Our target is a CENP-V/GFA domain-containing protein from Deinococcus, possibly just one domain of it, and our design is an 84-residue minibinder. Every structure and outcome here is a model's prediction rather than a measurement.

The target sequence: MNTPMIHWQGERMADWKPGLIRQEDGGTGHHYVCPCGCNRVYFAPHAVVSGSVETGDLTLTPSLFHNAPGCCGWHGWLRDGVFESVETAWHTRTW

The starting binder: SEKEIEKIAKKMQSDLASFLKKNLKKMKRKKYTLDSALQLFFVVFVEKNKLDDEIADKAKMLFLKRLPKEDFKKIEEALNSKDN

The binder sits mainly on its second and third helices. Helix 2 lies against the target's Phe43, Pro45, His46 and Pro62, with binder Gln39 hydrogen-bonding to the backbone of target Phe65. Helix 3 meets the target's Thr61, Ser63, His75, Trp77 and Arg79, largely through acidic side chains. The following loop and helix 4 reach target Arg93 and Trp95. Every swap is in the binder, made on and compared with the best design so far.

## Candidate 1

Given p.Ile5Glu, p.Glu54Ala and p.Lys65Arg, the model expects diminished binding. Position 5 has no steady contact either way, and arginine at 65 rests on target Trp90 as lysine did. Alanine at 54 gives up a salt bridge to target Arg79, a plausible cost, though the swaps cannot be separated. We keep the starting design.

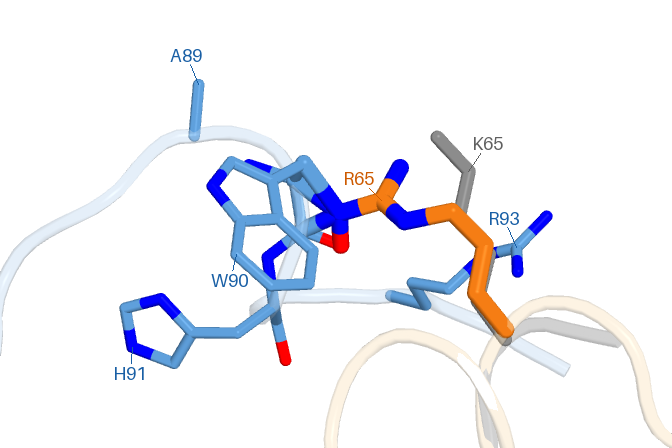
The p.Lys65Arg swap near target Trp90 and Arg93, with the old side chain gray, the new one orange and target residues blue. Here and below, any dashes link polar atoms that lie close in one sampled model; the discussion ignores those that don't recur across predictions.

## Candidate 2

Following p.Asp35Asn, p.Leu40Tyr and p.Asp53Glu, predicted binding is enhanced. In helix 2, Asp35 only touched target Tyr42. Asparagine, which can donate hydrogen bonds, also bonds to the target backbone at Phe65, Asn67 and Ala68. Tyr40 stays on target Pro45. In helix 3, the longer Glu53 keeps its bond to target Thr61 and adds a salt bridge to Arg79. The credit belongs to the set, and all three carry forward.

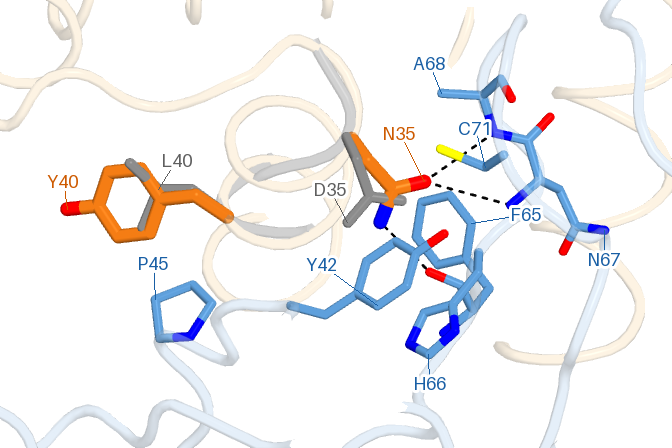
The p.Asp35Asn and p.Leu40Tyr swaps among target Tyr42, Pro45, Phe65, Asn67 and Ala68.

## Candidate 3

If we apply p.Asp57Val, the binder is predicted to bind far less strongly. Asp57, in helix 3, hydrogen-bonds to target Ser63 and His75 and lies against Trp77. Valine's side chain cannot make those bonds, and the model finds no convincing placement for the binder. Aspartate stays.

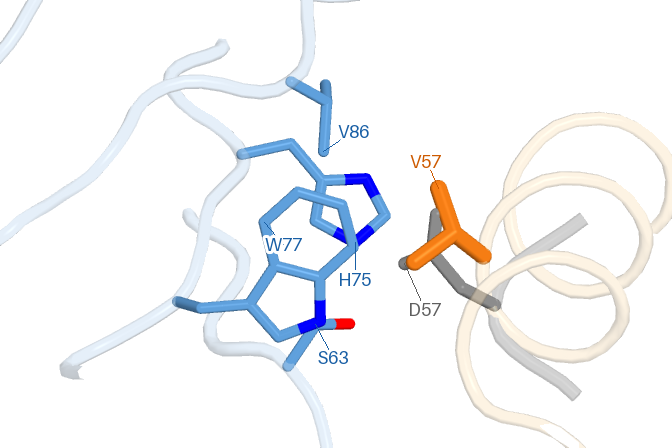
The p.Asp57Val swap beside target Ser63, His75 and Trp77.

## Candidate 4

Our model estimates that p.Asp57Thr greatly diminishes binding. Again there is no reliable pose. Threonine offers a hydroxyl, so polarity alone seems insufficient, and the carboxylate's charge or geometry may be what target Ser63 and His75 need.

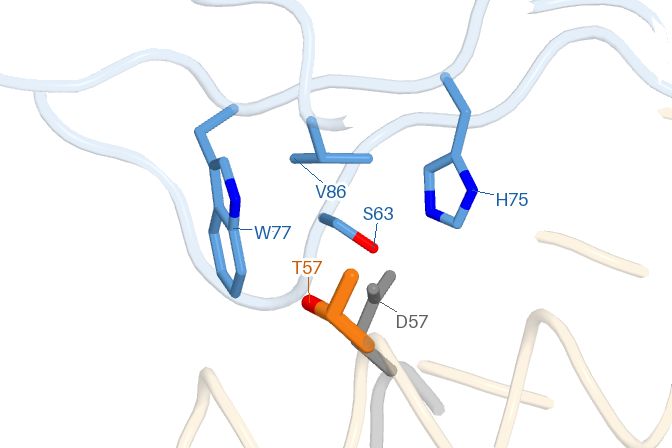
The p.Asp57Thr swap with target Ser63, His75 and Trp77.

## Candidate 5

Together, p.Leu38Ala, p.Gln39Lys and p.Val43Leu leave a much weaker predicted binder. In helix 2, Leu38 covered target Phe65, Gln39 bonded to the backbone of target Phe43 and Phe65, and Val43 nestled against target His46 and Pro62. The variant has no trustworthy pose, so we cannot apportion blame, and we drop it.

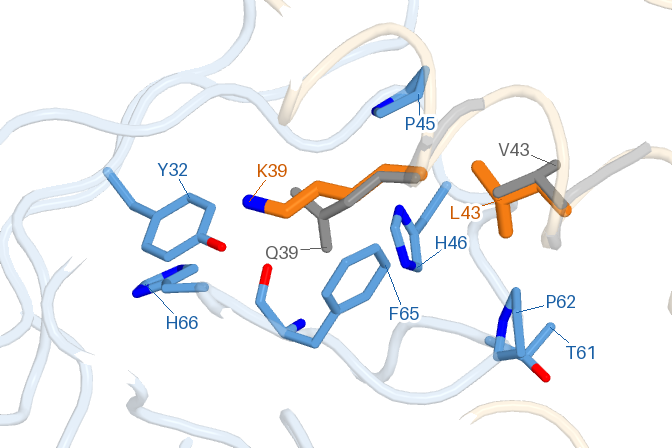
The p.Gln39Lys and p.Val43Leu swaps, laid onto the earlier pose, near target His46, Pro62 and Phe65.

## Candidate 6

For p.Asp57Ala, the predicted binding verdict is much worse. Alanine only grazes target Ser63, His75 and Trp77, and both of aspartate's hydrogen bonds are gone. Since even a small side chain fares badly, missing bonds explain this position better than crowding does.

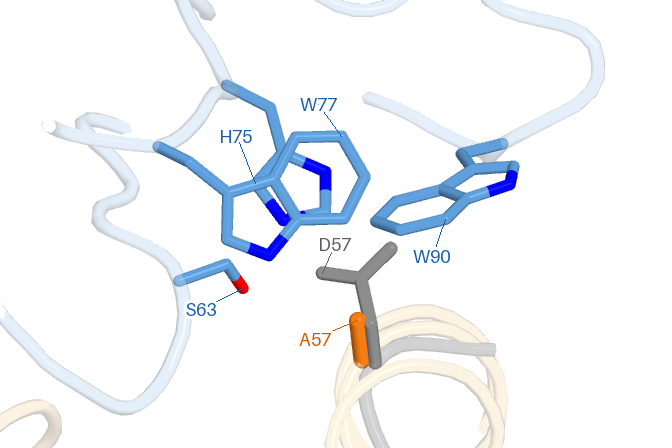
The p.Asp57Ala swap facing target Ser63, His75 and Trp77.

## Candidate 7

Given p.Val43Glu, the model expects sharply diminished binding. Valine gave the rings of target His46 and Pro62 a compact, nonpolar partner. With glutamate the placement becomes uncertain, perhaps because a longer, charged side chain is costly to bury there. Valine stays.

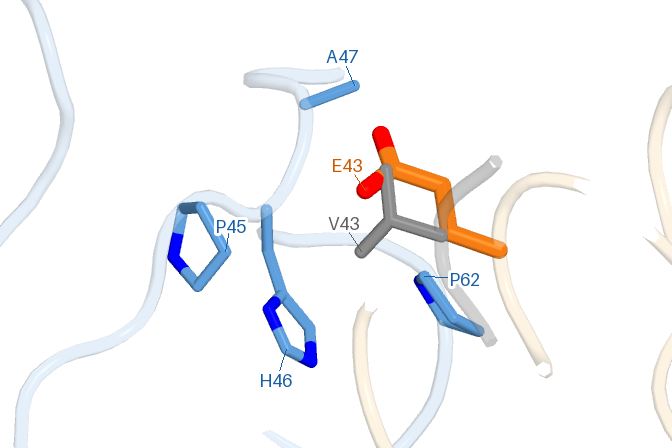
The p.Val43Glu swap near target His46 and Pro62.

## Candidate 8

Following p.Lys65Glu, computed binding is enhanced. Both side chains lie against target Trp90 from helix 3, so the contacts don't explain the gain. One possibility is that a negative charge suits nearby target Arg93 better than a positive one. Glu65 joins the best design so far.

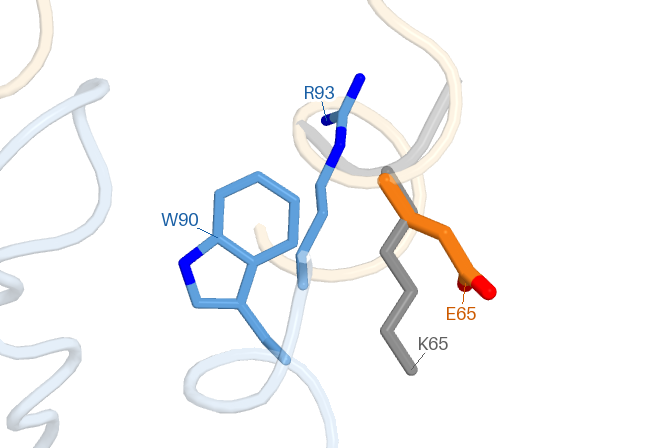
The p.Lys65Glu swap beside target Trp90 and Arg93.

## Candidate 9

If we make p.Leu67Met, the binder is expected to bind less strongly. Leu67, in the loop after helix 3, hydrogen-bonds through its backbone to target Arg93, whereas methionine hardly reaches that residue. The side chain may help position the loop. We keep leucine.

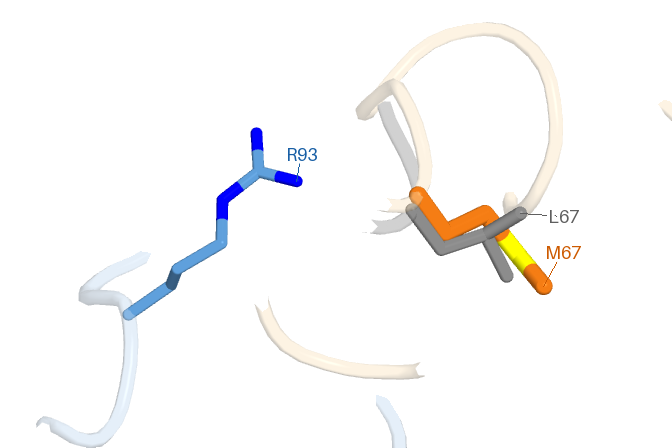
The p.Leu67Met swap near target Arg93.

## Candidate 10

Our model estimates that p.Met61Thr leaves binding about unchanged. Met61, in helix 3, rested on target His75 and Trp90. Threonine merely brushes target His75 and His91, and binder Lys60 loses a hydrogen bond to target Ser63. Methionine's packing thus seems dispensable, but with no gain we retain it.

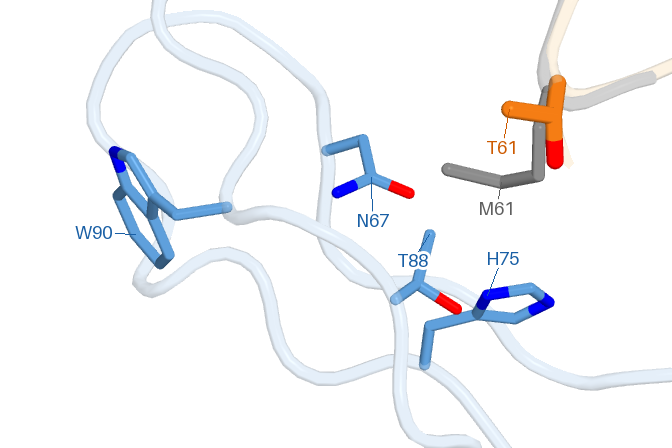
The p.Met61Thr swap with target His75 and Trp90.

## Candidate 11

The p.Met61Leu swap leaves a far weaker predicted binder. Leucine still meets target His75 and Trp90, but binder Phe42 loses contact with target Pro62, and binder Asp57 no longer packs against target Ser63. Perhaps leucine's branched end nudges the interface apart where flexible methionine and small threonine do not. We set it aside.

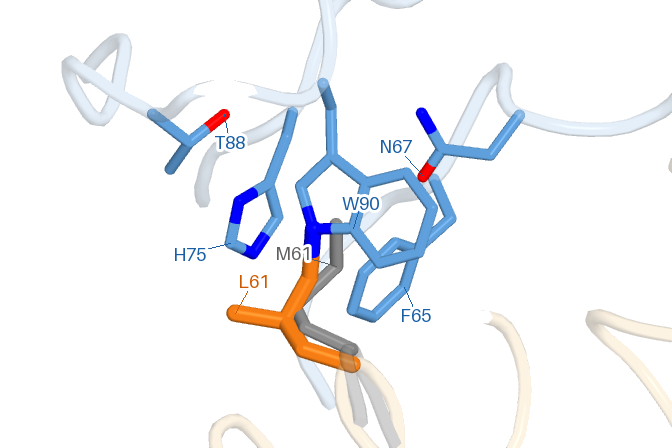
The p.Met61Leu swap among target Phe65, His75 and Trp90.

## Candidate 12

For p.Val43Tyr, p.Asp57Met and p.Leu67Tyr, the computed verdict is much worse binding. No dependable pose emerges. The set puts a large ring where valine met target His46 and Pro62, removes the carboxylate bonded to target Ser63 and His75, and alters the loop at target Arg93. Given the earlier results, losing Asp57 could suffice, but it isn't isolated here.

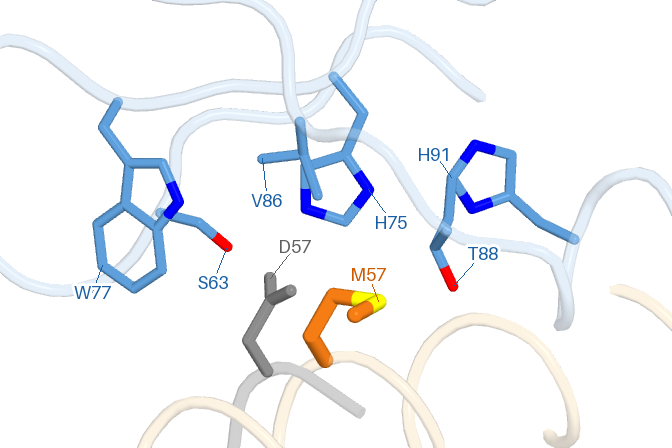
The p.Asp57Met swap near target Ser63, His75 and Trp77.

## Candidate 13

Given p.Ser36Tyr, p.Tyr40Val and p.Phe72Tyr, the model expects greatly diminished binding. Ser36 only skimmed target Phe43 and Pro45, Tyr40 covered that proline, and Phe72, in helix 4, lay against target Pro69 and Trp95. The model cannot place this variant with confidence. Added bulk, lost packing or the new hydroxyl at 72 could each contribute, and none is kept.

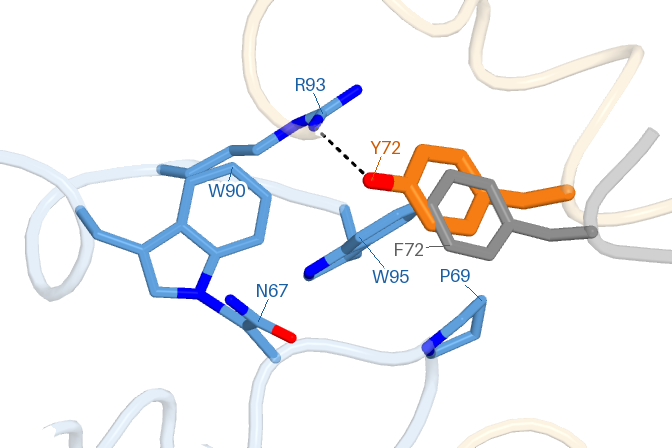
The p.Phe72Tyr swap beside target Pro69, Arg93 and Trp95.

## Candidate 14

Following p.Ser36Ala, modelled binding is enhanced. Where serine made glancing contact, alanine settles against target Phe43. Binder Leu38 gains contact with target Ala68, and binder Gln39 with target Pro45. A small, nonpolar, helix-favoring residue probably lets helix 2 seat more snugly. Ala36 carries forward.

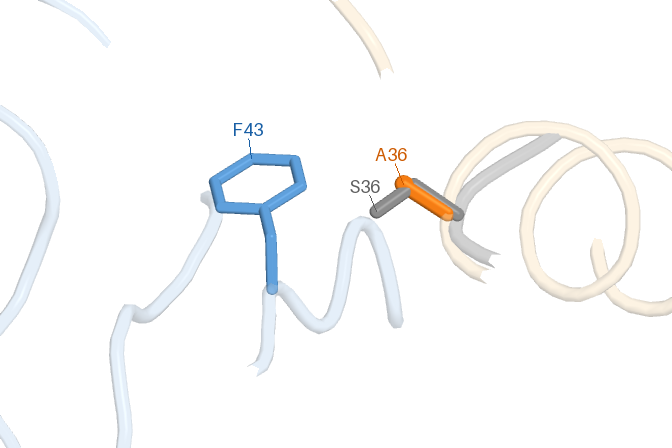
The p.Ser36Ala swap facing target Phe43.

## Candidate 15

If we introduce p.Leu67Tyr alone, the binder is predicted to bind much less strongly. Tyrosine holds no steady target contact, and the backbone bonds from binder positions 64 and 67 to target Arg93 both disappear. As with methionine, this suggests that leucine sets the loop's shape, so it stays.

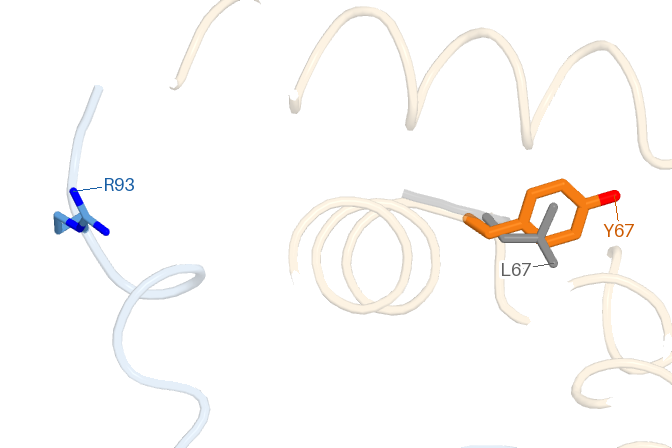
The p.Leu67Tyr swap near target Arg93.

## Candidate 16

Our model estimates that p.Glu53Gln, p.Leu62Pro and p.Glu65Asn greatly diminish binding. Neutral Gln53 keeps the bond to target Thr61 but loses the salt bridge to Arg79. Glu65, by now bonded to target His91 and, through its backbone, Arg93, gives way to an asparagine with no lasting contact. Proline at 62 may also distort helix 3. These possible costs cannot be disentangled, and we discard the set.

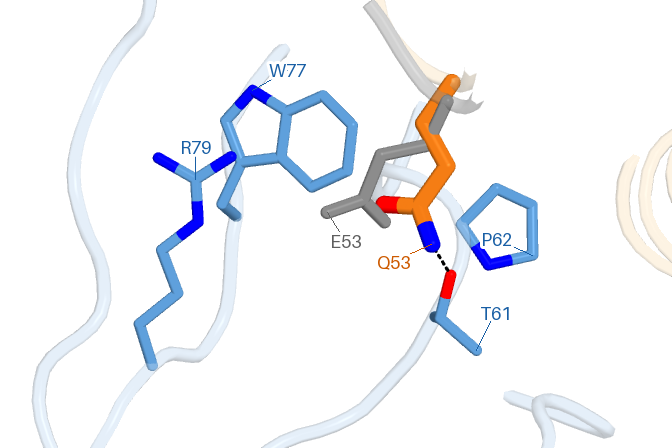
The p.Glu53Gln swap with target Thr61, Trp77 and Arg79.

## Candidate 17

Together, p.Leu38His, p.Gln39Ala and p.Phe72Arg leave a much weaker predicted binder, with no credible pose. Alanine cannot supply glutamine's bonds to the target backbone at Phe43 and Phe65. Polar residues also replace the nonpolar partners of target Phe65 and Ala68, and of Pro69 and Trp95. Any of these might matter, and we keep none.

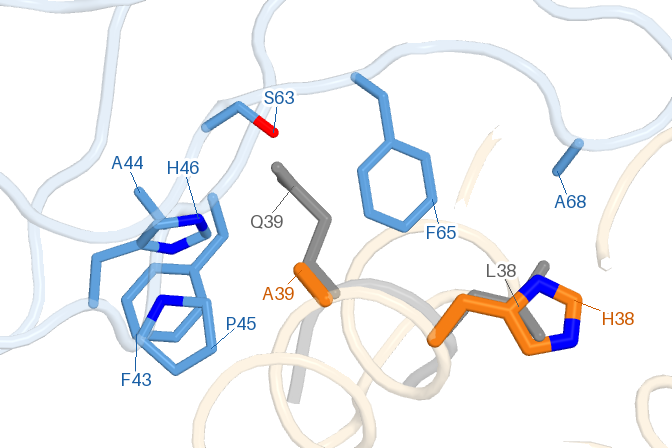
The p.Gln39Ala and p.Leu38His swaps, laid onto the earlier pose, near target Phe43, Phe65 and Ala68.

## Candidate 18

For p.Lys30His, p.Val43Ala and p.Glu54Phe, the predicted verdict is far worse binding. Lys30, in helix 1, formed a salt bridge with target Glu24, and Glu54 formed one with target Arg79. Both charges go, while alanine offers target His46 and Pro62 less surface than valine. The pose is too uncertain to single out a cause, and the set is dropped.

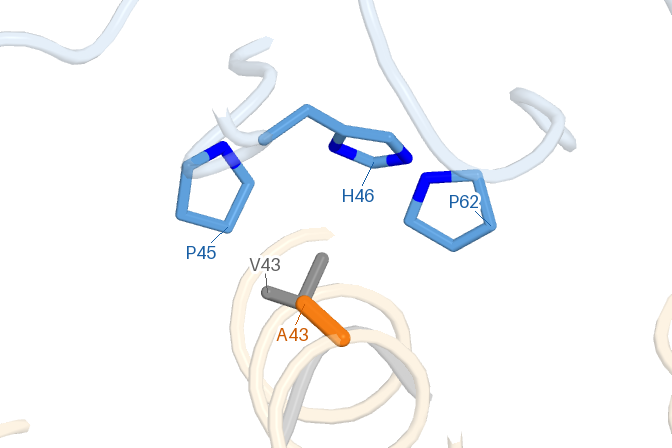
The p.Val43Ala swap, laid onto the earlier pose, beside target His46 and Pro62.

## Candidate 19

Given p.Leu62His, the model expects diminished binding. Leu62 scarcely touched target His91, and histidine makes no stable contact. So small a change at the interface explains little, and the cost may lie in the stability of helix 3. Leucine stays.

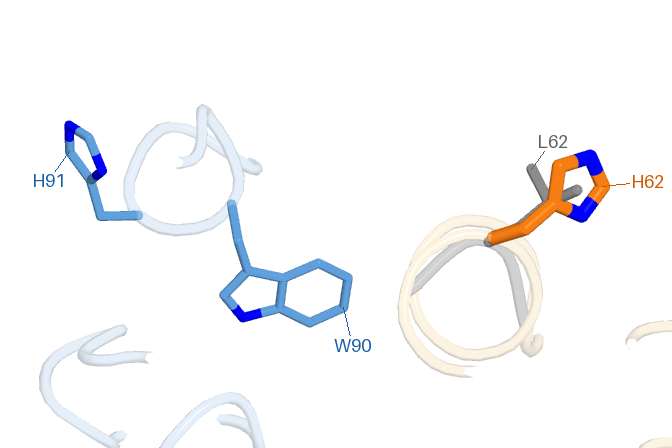
The p.Leu62His swap near target Trp90 and His91.

## What this target wants

The best design overall is candidate 14, carrying p.Asp35Asn, p.Ser36Ala, p.Leu40Tyr, p.Asp53Glu and p.Lys65Glu. Its predicted binding is far better than the start's, and the model is confident in its interface.

The final binder: SEKEIEKIAKKMQSDLASFLKKNLKKMKRKKYTLNAALQYFFVVFVEKNKLDEEIADKAKMLFLERLPKEDFKKIEEALNSKDN

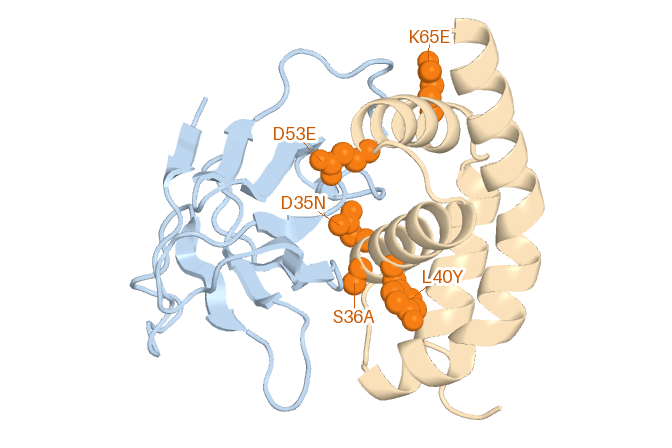
The final complex, with the target pale blue, the binder pale orange and side chains that differ from the start as orange spheres.

On binder helix 2, the predictions favor amides at 35 and 39 that bond to the target backbone, alanine at 36 against target Phe43, and compact valine at 43 against target His46 and Pro62. Leu38, Tyr40 and, from helix 4, Phe72 supply further packing, though evidence for these and the amides comes only from grouped swaps.

On helix 3, they favor acids: above all Asp57 for target Ser63 and His75, then glutamate at 65 near target His91 and Arg93 and, less certainly, at 53 and 54 for target Arg79. Binder position 61 accepts methionine or threonine, while 62 and 67 do best as leucine.

What the predictions discourage is replacing binder Asp57, putting glutamate at 43 or leucine at 61, and disturbing the loop that holds target Arg93.